Nanobody mutations at the surface of a Flavobacteriaceae ester cyclase

A leucine on a strand of this ester cyclase lay at the middle of the binding site, among polar and charged neighbors. The binder was a nanobody, numbered here sequentially along its chain.

Target sequence: MKQLQNKEIIKEMYDVILNRKEKDKANKYIDNEYLPKFNDVNKTLFESFPDILFEIEKIYSDNDNIVTFYNWAGTHTSDYRNIAATGKNIKVKGVSVYVLEDGKVINSKAMPDKLMFFQQLGLIPEDLLEKMMKSQ

Starting nanobody: EVQLVESGGGLVQPGGSLRLSCVGSGRFDDKLVLGWYRQAPGQEPEFLARIIIYGLTFYADSVKGRFTISRDLAKSTVYLQMDYLKPEDTAVYYCNAGRPFSFDEAWGQGTQVTVSS

Predicted starting complex, target first:
Amino acid sequence: MKQLQNKEIIKEMYDVILNRKEKDKANKYIDNEYLPKFNDVNKTLFESFPDILFEIEKIYSDNDNIVTFYNWAGTHTSDYRNIAATGKNIKVKGVSVYVLEDGKVINSKAMPDKLMFFQQLGLIPEDLLEKMMKSQ
Amino acid sequence: EVQLVESGGGLVQPGGSLRLSCVGSGRFDDKLVLGWYRQAPGQEPEFLARIIIYGLTFYADSVKGRFTISRDLAKSTVYLQMDYLKPEDTAVYYCNAGRPFSFDEAWGQGTQVTVSS
Repeated sequence: MKQLQNKEIIKEMYDVILNRKEKDKANKYIDNEYLPKFNDVNKTLFESFPDILFEIEKIYSDNDNIVTFYNWAGTHTSDYRNIAATGKNIKVKGVSVYVLEDGKVINSKAMPDKLMFFQQLGLIPEDLLEKMMKSQ
Repeated sequence: EVQLVESGGGLVQPGGSLRLSCVGSGRFDDKLVLGWYRQAPGQEPEFLARIIIYGLTFYADSVKGRFTISRDLAKSTVYLQMDYLKPEDTAVYYCNAGRPFSFDEAWGQGTQVTVSS
């Protein structure tokens, strides 16, 4: 019996859980004790962008750590905190780190490009960073 | 690149049903993000429904349970079945298409739906 590589486990998790939305299969990829935290940290995003899709641009392995560089895209169709749904299509880059044990995610941290996210929602001027950097 | 043409709008009584069609040209495959919006005069466009890869569907709360999006890829067509129509559903209805990781979008010209007694 062949074990899946940790990279293939993460790629399959992105497809099955994140993109196909098959939440009932989450315990195949995510440790049961960690799963409530995983769901909690992602709750607002998935509620506000229920059609969200992810694509992995690059994936790296360092021992039991898997790093994904990804894009995600979705439509702002439900309120995000105090921001009423705008109907805007957004596309955001990010990096996530996953720690696996026995082929399951036991911890993770996502680092999406929040500046890019808020700019596309119209909350931050798109040229703000350019103007700040040019003043140097 | 997809060009879109809506049809099926018209006058309907409250409580009635209507089915909108949107025919696409060009490359129409299962990876397109297809959706319906509406706009009443003097209001911002309102998202209604979307269908994406794997046939997954999503709806605005205002129409959930009354509207159904579907597609027929062989006919390059996306549909909006609208049931239990109300006067506040009166608007111009637009379909749109795009790719999930691209900002390129195509929009139809719209079809008028009027719900009144």

Every structure and effect described here was computed, and none was confirmed by experiment. Each variant was made from the parent sequence, meaning the best design up to that point, and compared with it.

At the start, the nanobody's CDR2 loop spanned the target's Leu53, Pro50, Asp51 and a helix bearing Asn19 and Arg20. CDR3 lay across the strands, and framework residues Tyr37 and Phe47 met the target's Gly87 and Thr77.

Carrying leucine in place of Phe101, the binder was predicted to attach far less firmly. This CDR3 ring had rested on the target's Leu53, Phe54, Glu55, Asn71, Trp72 and Ala73, and the variant could not be placed reliably. Leucine is also hydrophobic, but probably lacked the broad, flat face needed to cover that patch.

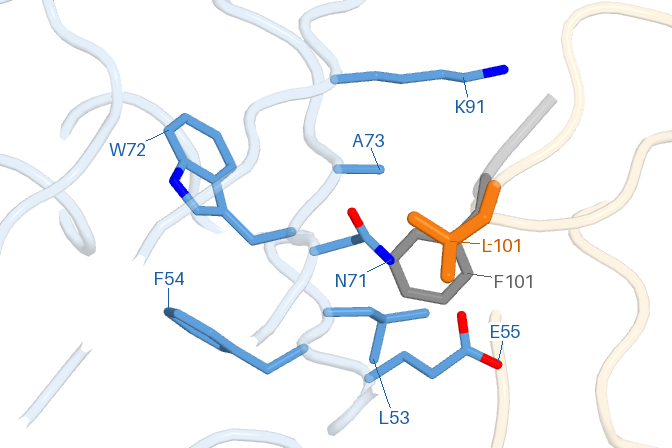
Leucine (orange) in place of Phe101 (gray), with target residues (blue) including Leu53, Asn71 and Trp72. These views use one predicted model apiece and draw its polar contacts as dashes; the discussion ignores those that don't recur across predictions.

Leucine in place of Phe103 produced essentially unaltered binding in the prediction. The ring had touched the target's Lys91 and Gln120, whereas leucine lay against Ile90 and Lys91. A backbone hydrogen bond to Lys91 passed from the binder's Ser102 to Phe101, suggesting an even trade. The parent sequence stayed the same.

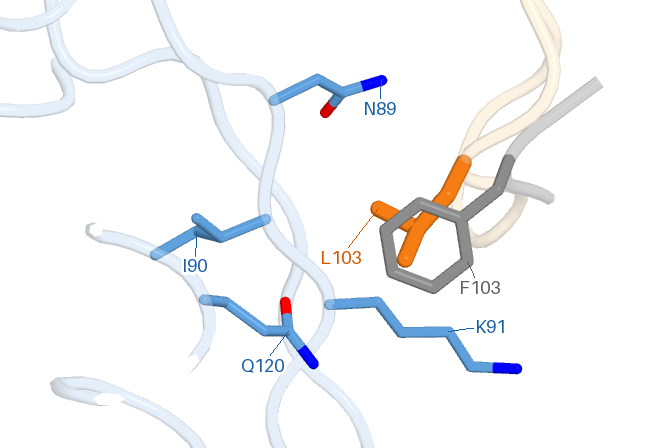
Leucine in place of Phe103, near the target's Ile90, Lys91 and Gln120.

With aspartate in place of Ile52, histidine in place of Gly98 and leucine in place of Phe103, predicted affinity rose. Glycine had offered no lasting contact, but histidine leaned on the target's Asn89 and hydrogen bonded to it. Asp52 gave up most of isoleucine's contact with the target's Asp51 and Leu53. The binder's Ile53 also left Leu53, while Tyr54 gained it and lost a hydrogen bond to the target's Asp15.

Since Leu103 had been neutral alone, the histidine was a plausible source of the gain, though it was not separated from Asp52. All three mutations entered the parent sequence.

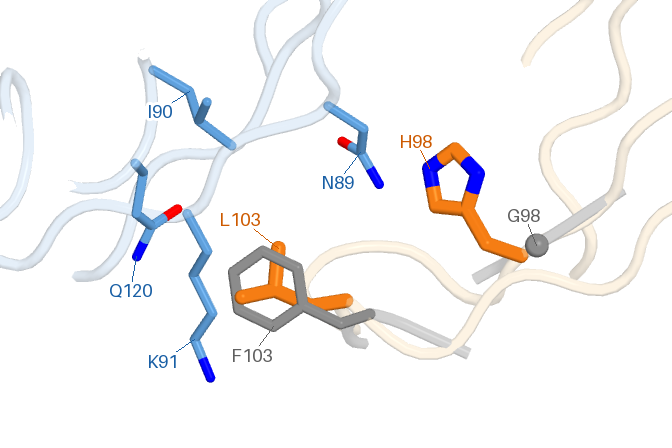
Leucine in place of Phe103 and histidine in place of Gly98, with the target's Asn89, Ile90 and Lys91.

In the model, methionine in place of Leu56 rendered the binder less sticky toward the target. Leucine had rested against the target's Arg20, whereas methionine only grazed Asn19, Arg20 and Lys21. The more flexible chain seemingly exchanged a settled contact for glancing ones.

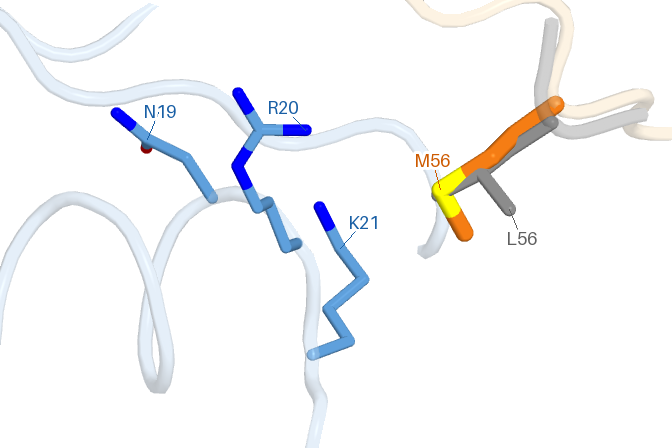
Methionine in place of Leu56, beside the target's Asn19, Arg20 and Lys21.

The modeled complex suggested that asparagine in place of Arg50, valine in place of Leu56 and tyrosine in place of Ser102 together loosened binding. Arginine had formed a salt bridge with the target's Asp51 and a hydrogen bond with Thr75; neutral asparagine kept only a hydrogen bond to Asp51. The shorter valine lost the target's Arg20, and Tyr102 lacked the backbone hydrogen bond that serine had been making to Asn89. Any of these losses could have contributed.

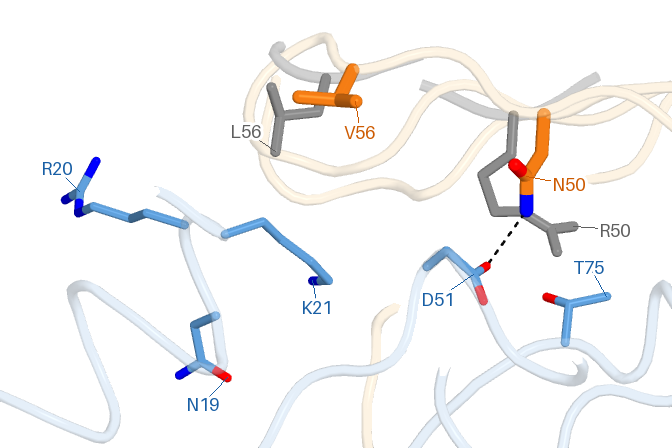
Asparagine in place of Arg50 and valine in place of Leu56, with the target's Asp51, Thr75 and Arg20.

With threonine in place of Ser102, the binder was expected to attach less firmly. Both the backbone hydrogen bond from this position and the one from His98 to the target's Asn89 disappeared. Threonine adds only a methyl group, but branching so near the backbone may have disturbed the shape of the loop.

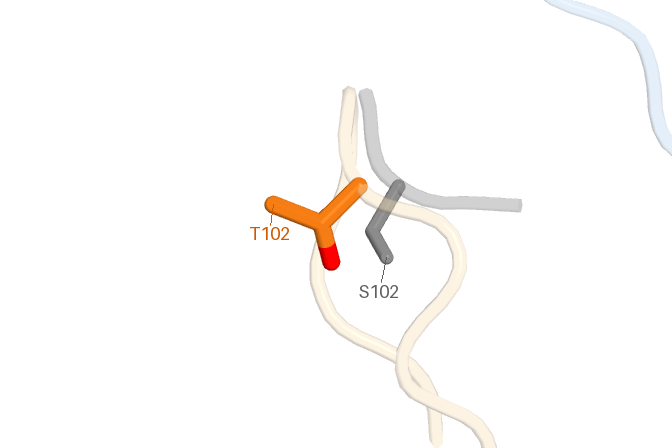
Threonine in place of Ser102, with no target residue near enough to be drawn.

What alanine in place of Pro100 produced was tighter predicted binding. Proline had pressed against the target's Leu53, which alanine hardly reached, but the binder's Ile53 regained its contact with that leucine. Removing the rigid ring may have let both loops settle better around it. Ala100 was carried into the parent sequence.

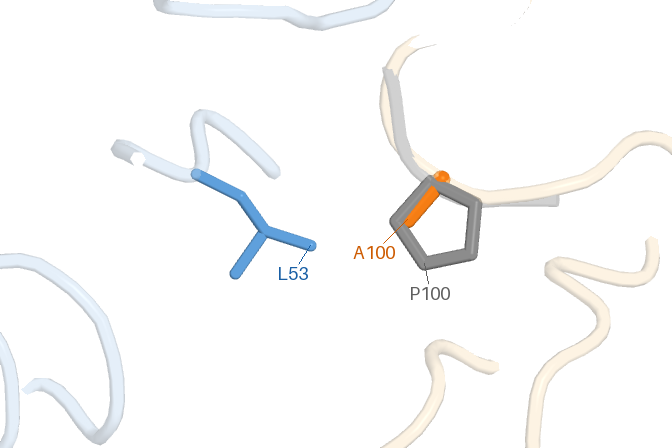
Alanine in place of Pro100, next to the target's Leu53.

When tryptophan in place of Tyr54, glycine in place of Ser102 and asparagine in place of Leu103 went in together, computed affinity fell sharply. The old residues had engaged the target's Asn19, Arg20 and Leu53 from CDR2, and Asn89, Ile90 and Lys91 from CDR3. No dependable pose emerged, so the loss could not be traced to one mutation.

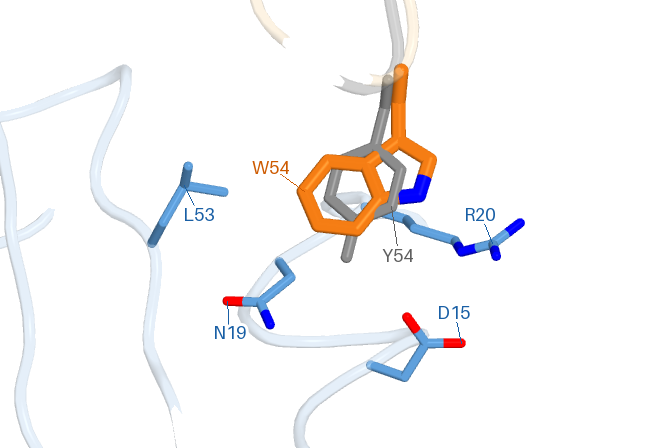
Tryptophan in place of Tyr54, with the target's Asp15, Asn19, Arg20 and Leu53.

Aspartate in place of Leu56 made the modeled binder far less sticky. An acid might seem a natural partner for the target's Arg20, yet it formed no lasting contact. As with methionine and valine, leucine's fit was lost, suggesting that this position relied on snug nonpolar contact with the arginine side chain.

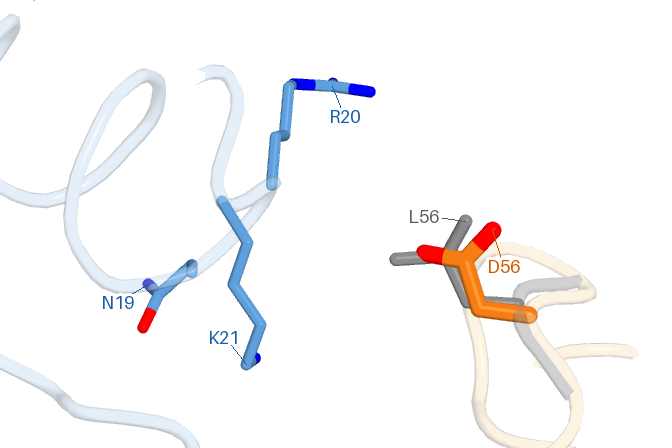
Aspartate in place of Leu56, near the target's Asn19, Arg20 and Lys21.

Modeling suggested that arginine in place of Asp52, arginine in place of Leu56 and leucine in place of Phe58 greatly loosened binding. Asp52 had only brushed the target's Leu53, but Leu56 had met Arg20 and Phe58 had covered Pro50 and Asp51. Added positive charge near the target's Arg20 and Lys21 may have been unwelcome, although the complex was too uncertain to tell.

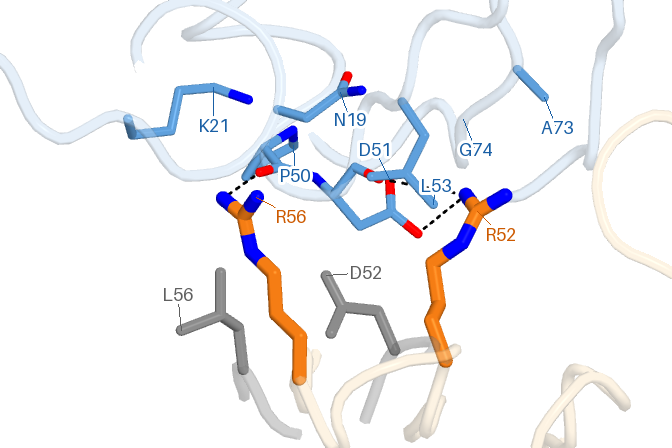
Arginines in place of Leu56 and Asp52, with target residues including Lys21, Asp51 and Leu53.

Carrying serine in place of Arg50, leucine in place of Ile53 and leucine in place of Ala100, the binder was predicted to hold much less firmly. Serine scarcely reached the target's Asp51, giving up the salt bridge and the bond to Thr75. Position 100 again pressed on the target's Leu53 while binder position 53 came away, as in the proline-bearing parent. Lost charge pairing and crowding were both plausible causes.

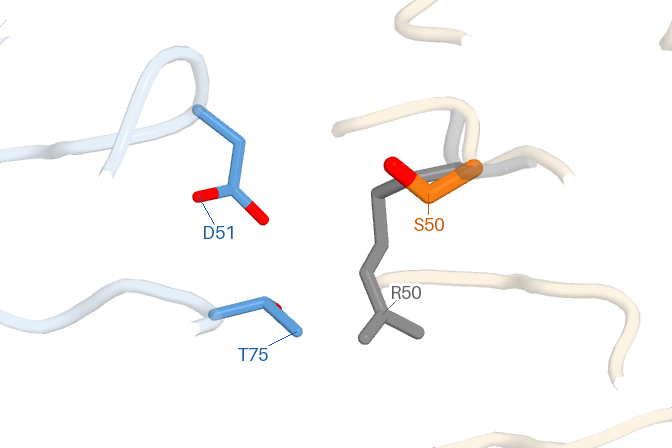
Serine in place of Arg50, with the target's Asp51 and Thr75.

Arginine in place of Ile53 produced weaker binding in the model. Isoleucine had made a hydrophobic contact with the target's Leu53, and the long, charged replacement found no stable partner. Extra contact from the binder's Arg50 to the target's Asp51 and Thr75 evidently did not compensate.

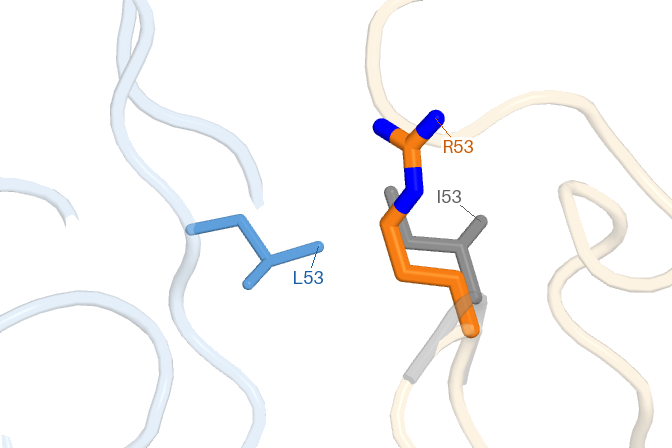
Arginine in place of Ile53, near the target's Leu53.

With aspartate in place of Ile53, predicted affinity fell. The short acid only skimmed the target's Leu53. Since both charges had now fared poorly, the likely need here was a nonpolar surface to set against the leucine.

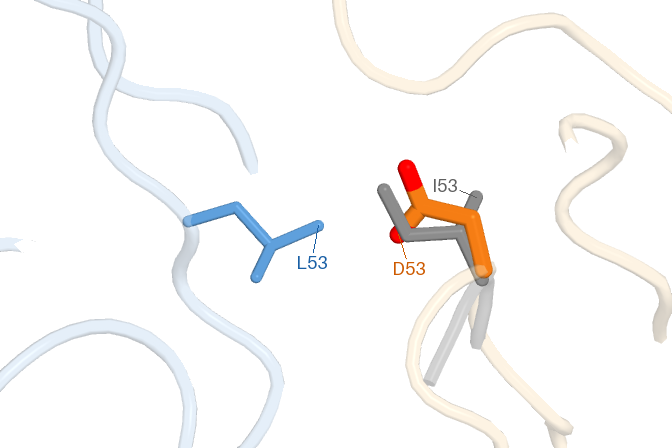
Aspartate in place of Ile53, near the target's Leu53.

Tryptophan in place of Tyr54, this time alone, left the binder much less sticky in the prediction. Tyrosine had bridged the target's Asn19, Arg20 and Leu53, whereas tryptophan kept only Arg20. The larger ring apparently could not fit between helix and strand in the same way, which may also have contributed to the earlier combination's loss.

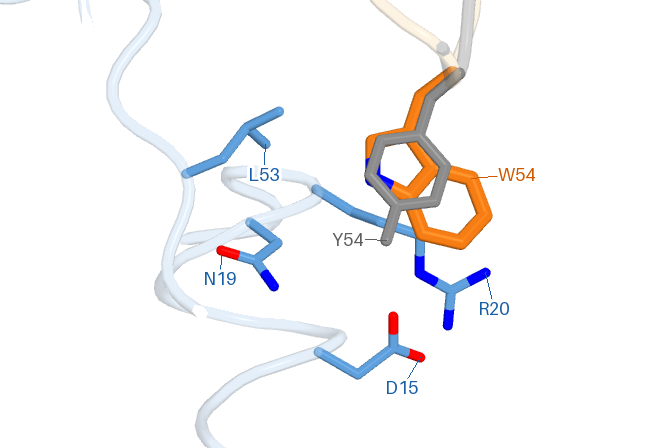
Tryptophan in place of Tyr54, among the target's Asn19, Arg20 and Leu53.

According to the model, valine in place of Phe58, asparagine in place of Phe101 and isoleucine in place of Glu105 loosened binding greatly, leaving no credible pose. Glu105 had merely grazed the target's Asn89, but the rings had covered Pro50, Asp51 and the strand patch extending to Lys91. Losing Phe101 was a likely cause, given the earlier result with leucine.

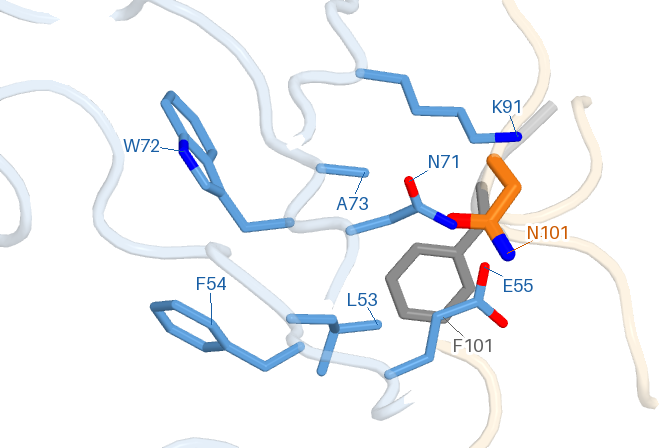
Asparagine in place of Phe101, laid onto the parent's pose, with target residues including Leu53, Trp72 and Lys91.

Bearing leucine in place of Tyr54, leucine in place of Phe58 and methionine in place of Phe101, the binder was expected to attach far less firmly. The aromatic contacts with the target's helix, Pro50 and strands were all removed at once, and the variant could not be positioned with confidence. Hydrophobicity alone seemed insufficient, although the individual effects were unresolved.

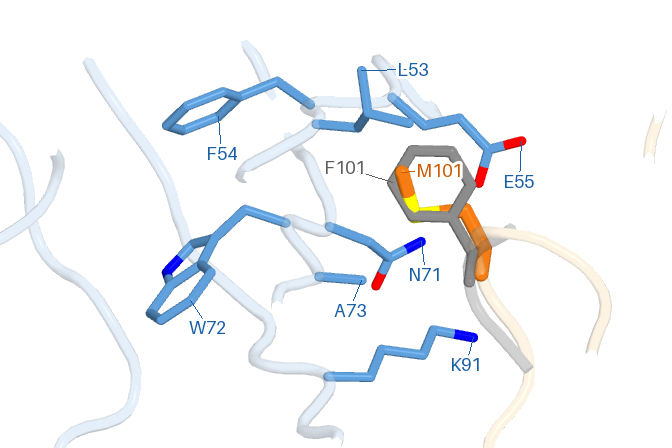
Methionine in place of Phe101, with target residues including Leu53, Asn71 and Trp72.

The result of tryptophan in place of Phe58 was weaker predicted binding. It kept phenylalanine's contacts with the target's Pro50 and Asp51 and reached Lys21 as well, so the contacts did not explain the loss.

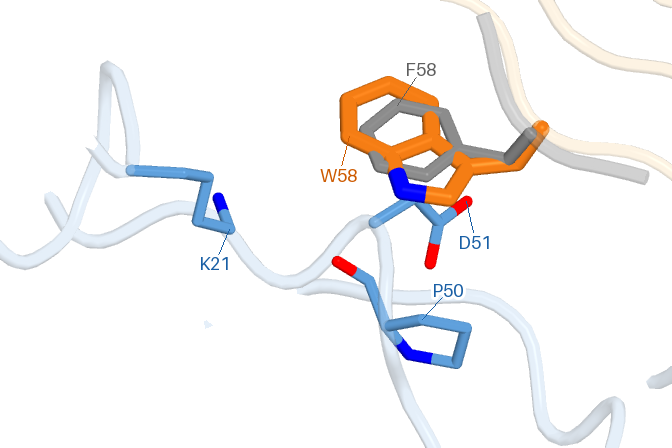
Tryptophan in place of Phe58, with the target's Lys21, Pro50 and Asp51.

When leucine in place of Ile53, lysine in place of Leu103 and aspartate in place of Glu105 were introduced, computed affinity fell. The new leucine still met the target's Leu53, but Lys103 lost Ile90 and Lys91, and Asp105 fell short of Asn89. The binder's Phe101 also parted from Lys91, and Tyr37 lost its hydrogen bond to the Gly87 backbone. Repulsion between the lysines was one possible cause.

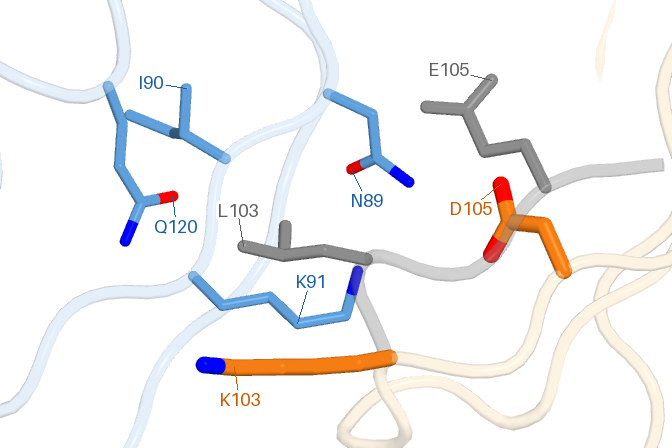
Lysine in place of Leu103 and aspartate in place of Glu105, with the target's Asn89, Ile90 and Lys91.

The best design overall carried Asp52, His98, Ala100 and Leu103. It was predicted to bind far better than the starting nanobody, with moderate confidence in the modeled interface.

Final nanobody: EVQLVESGGGLVQPGGSLRLSCVGSGRFDDKLVLGWYRQAPGQEPEFLARIDIYGLTFYADSVKGRFTISRDLAKSTVYLQMDYLKPEDTAVYYCNAHRAFSLDEAWGQGTQVTVSS

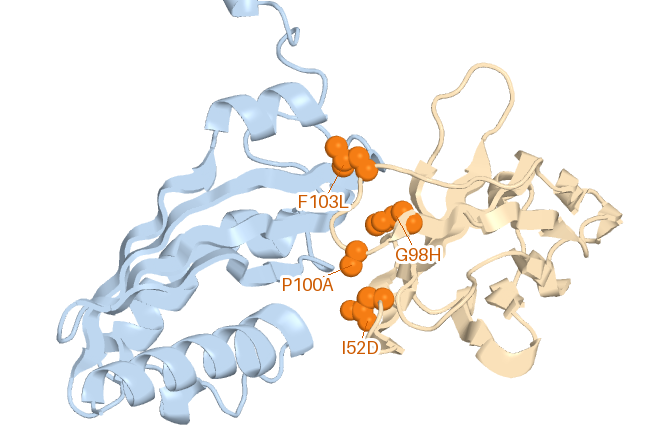
The final complex, with the target pale blue, the binder pale orange and side chains that differ from the start as orange spheres.

Against this target, the predictions favored phenylalanine at binder position 101 to cover the strands, with nonpolar Ile53, Tyr54 and a small residue at 100 around the target's Leu53. They favored leucine at 56 against the target's Arg20 and phenylalanine at 58 over Pro50. Position 103 accepted either leucine or phenylalanine beside the target's Lys91. The best design's polar contacts included Arg50 with the target's Asp51 and Thr75, and His98 and the Ser102 backbone with Asn89, although Arg50 and His98 were tested only in combinations.

The predictions argued against giving up the ring at 101, enlarging 54 or 58 to tryptophan, placing charge at 53 or 56, and branching the side chain at 102. On this surface, a well-fitted side chain appeared to matter more than a larger one.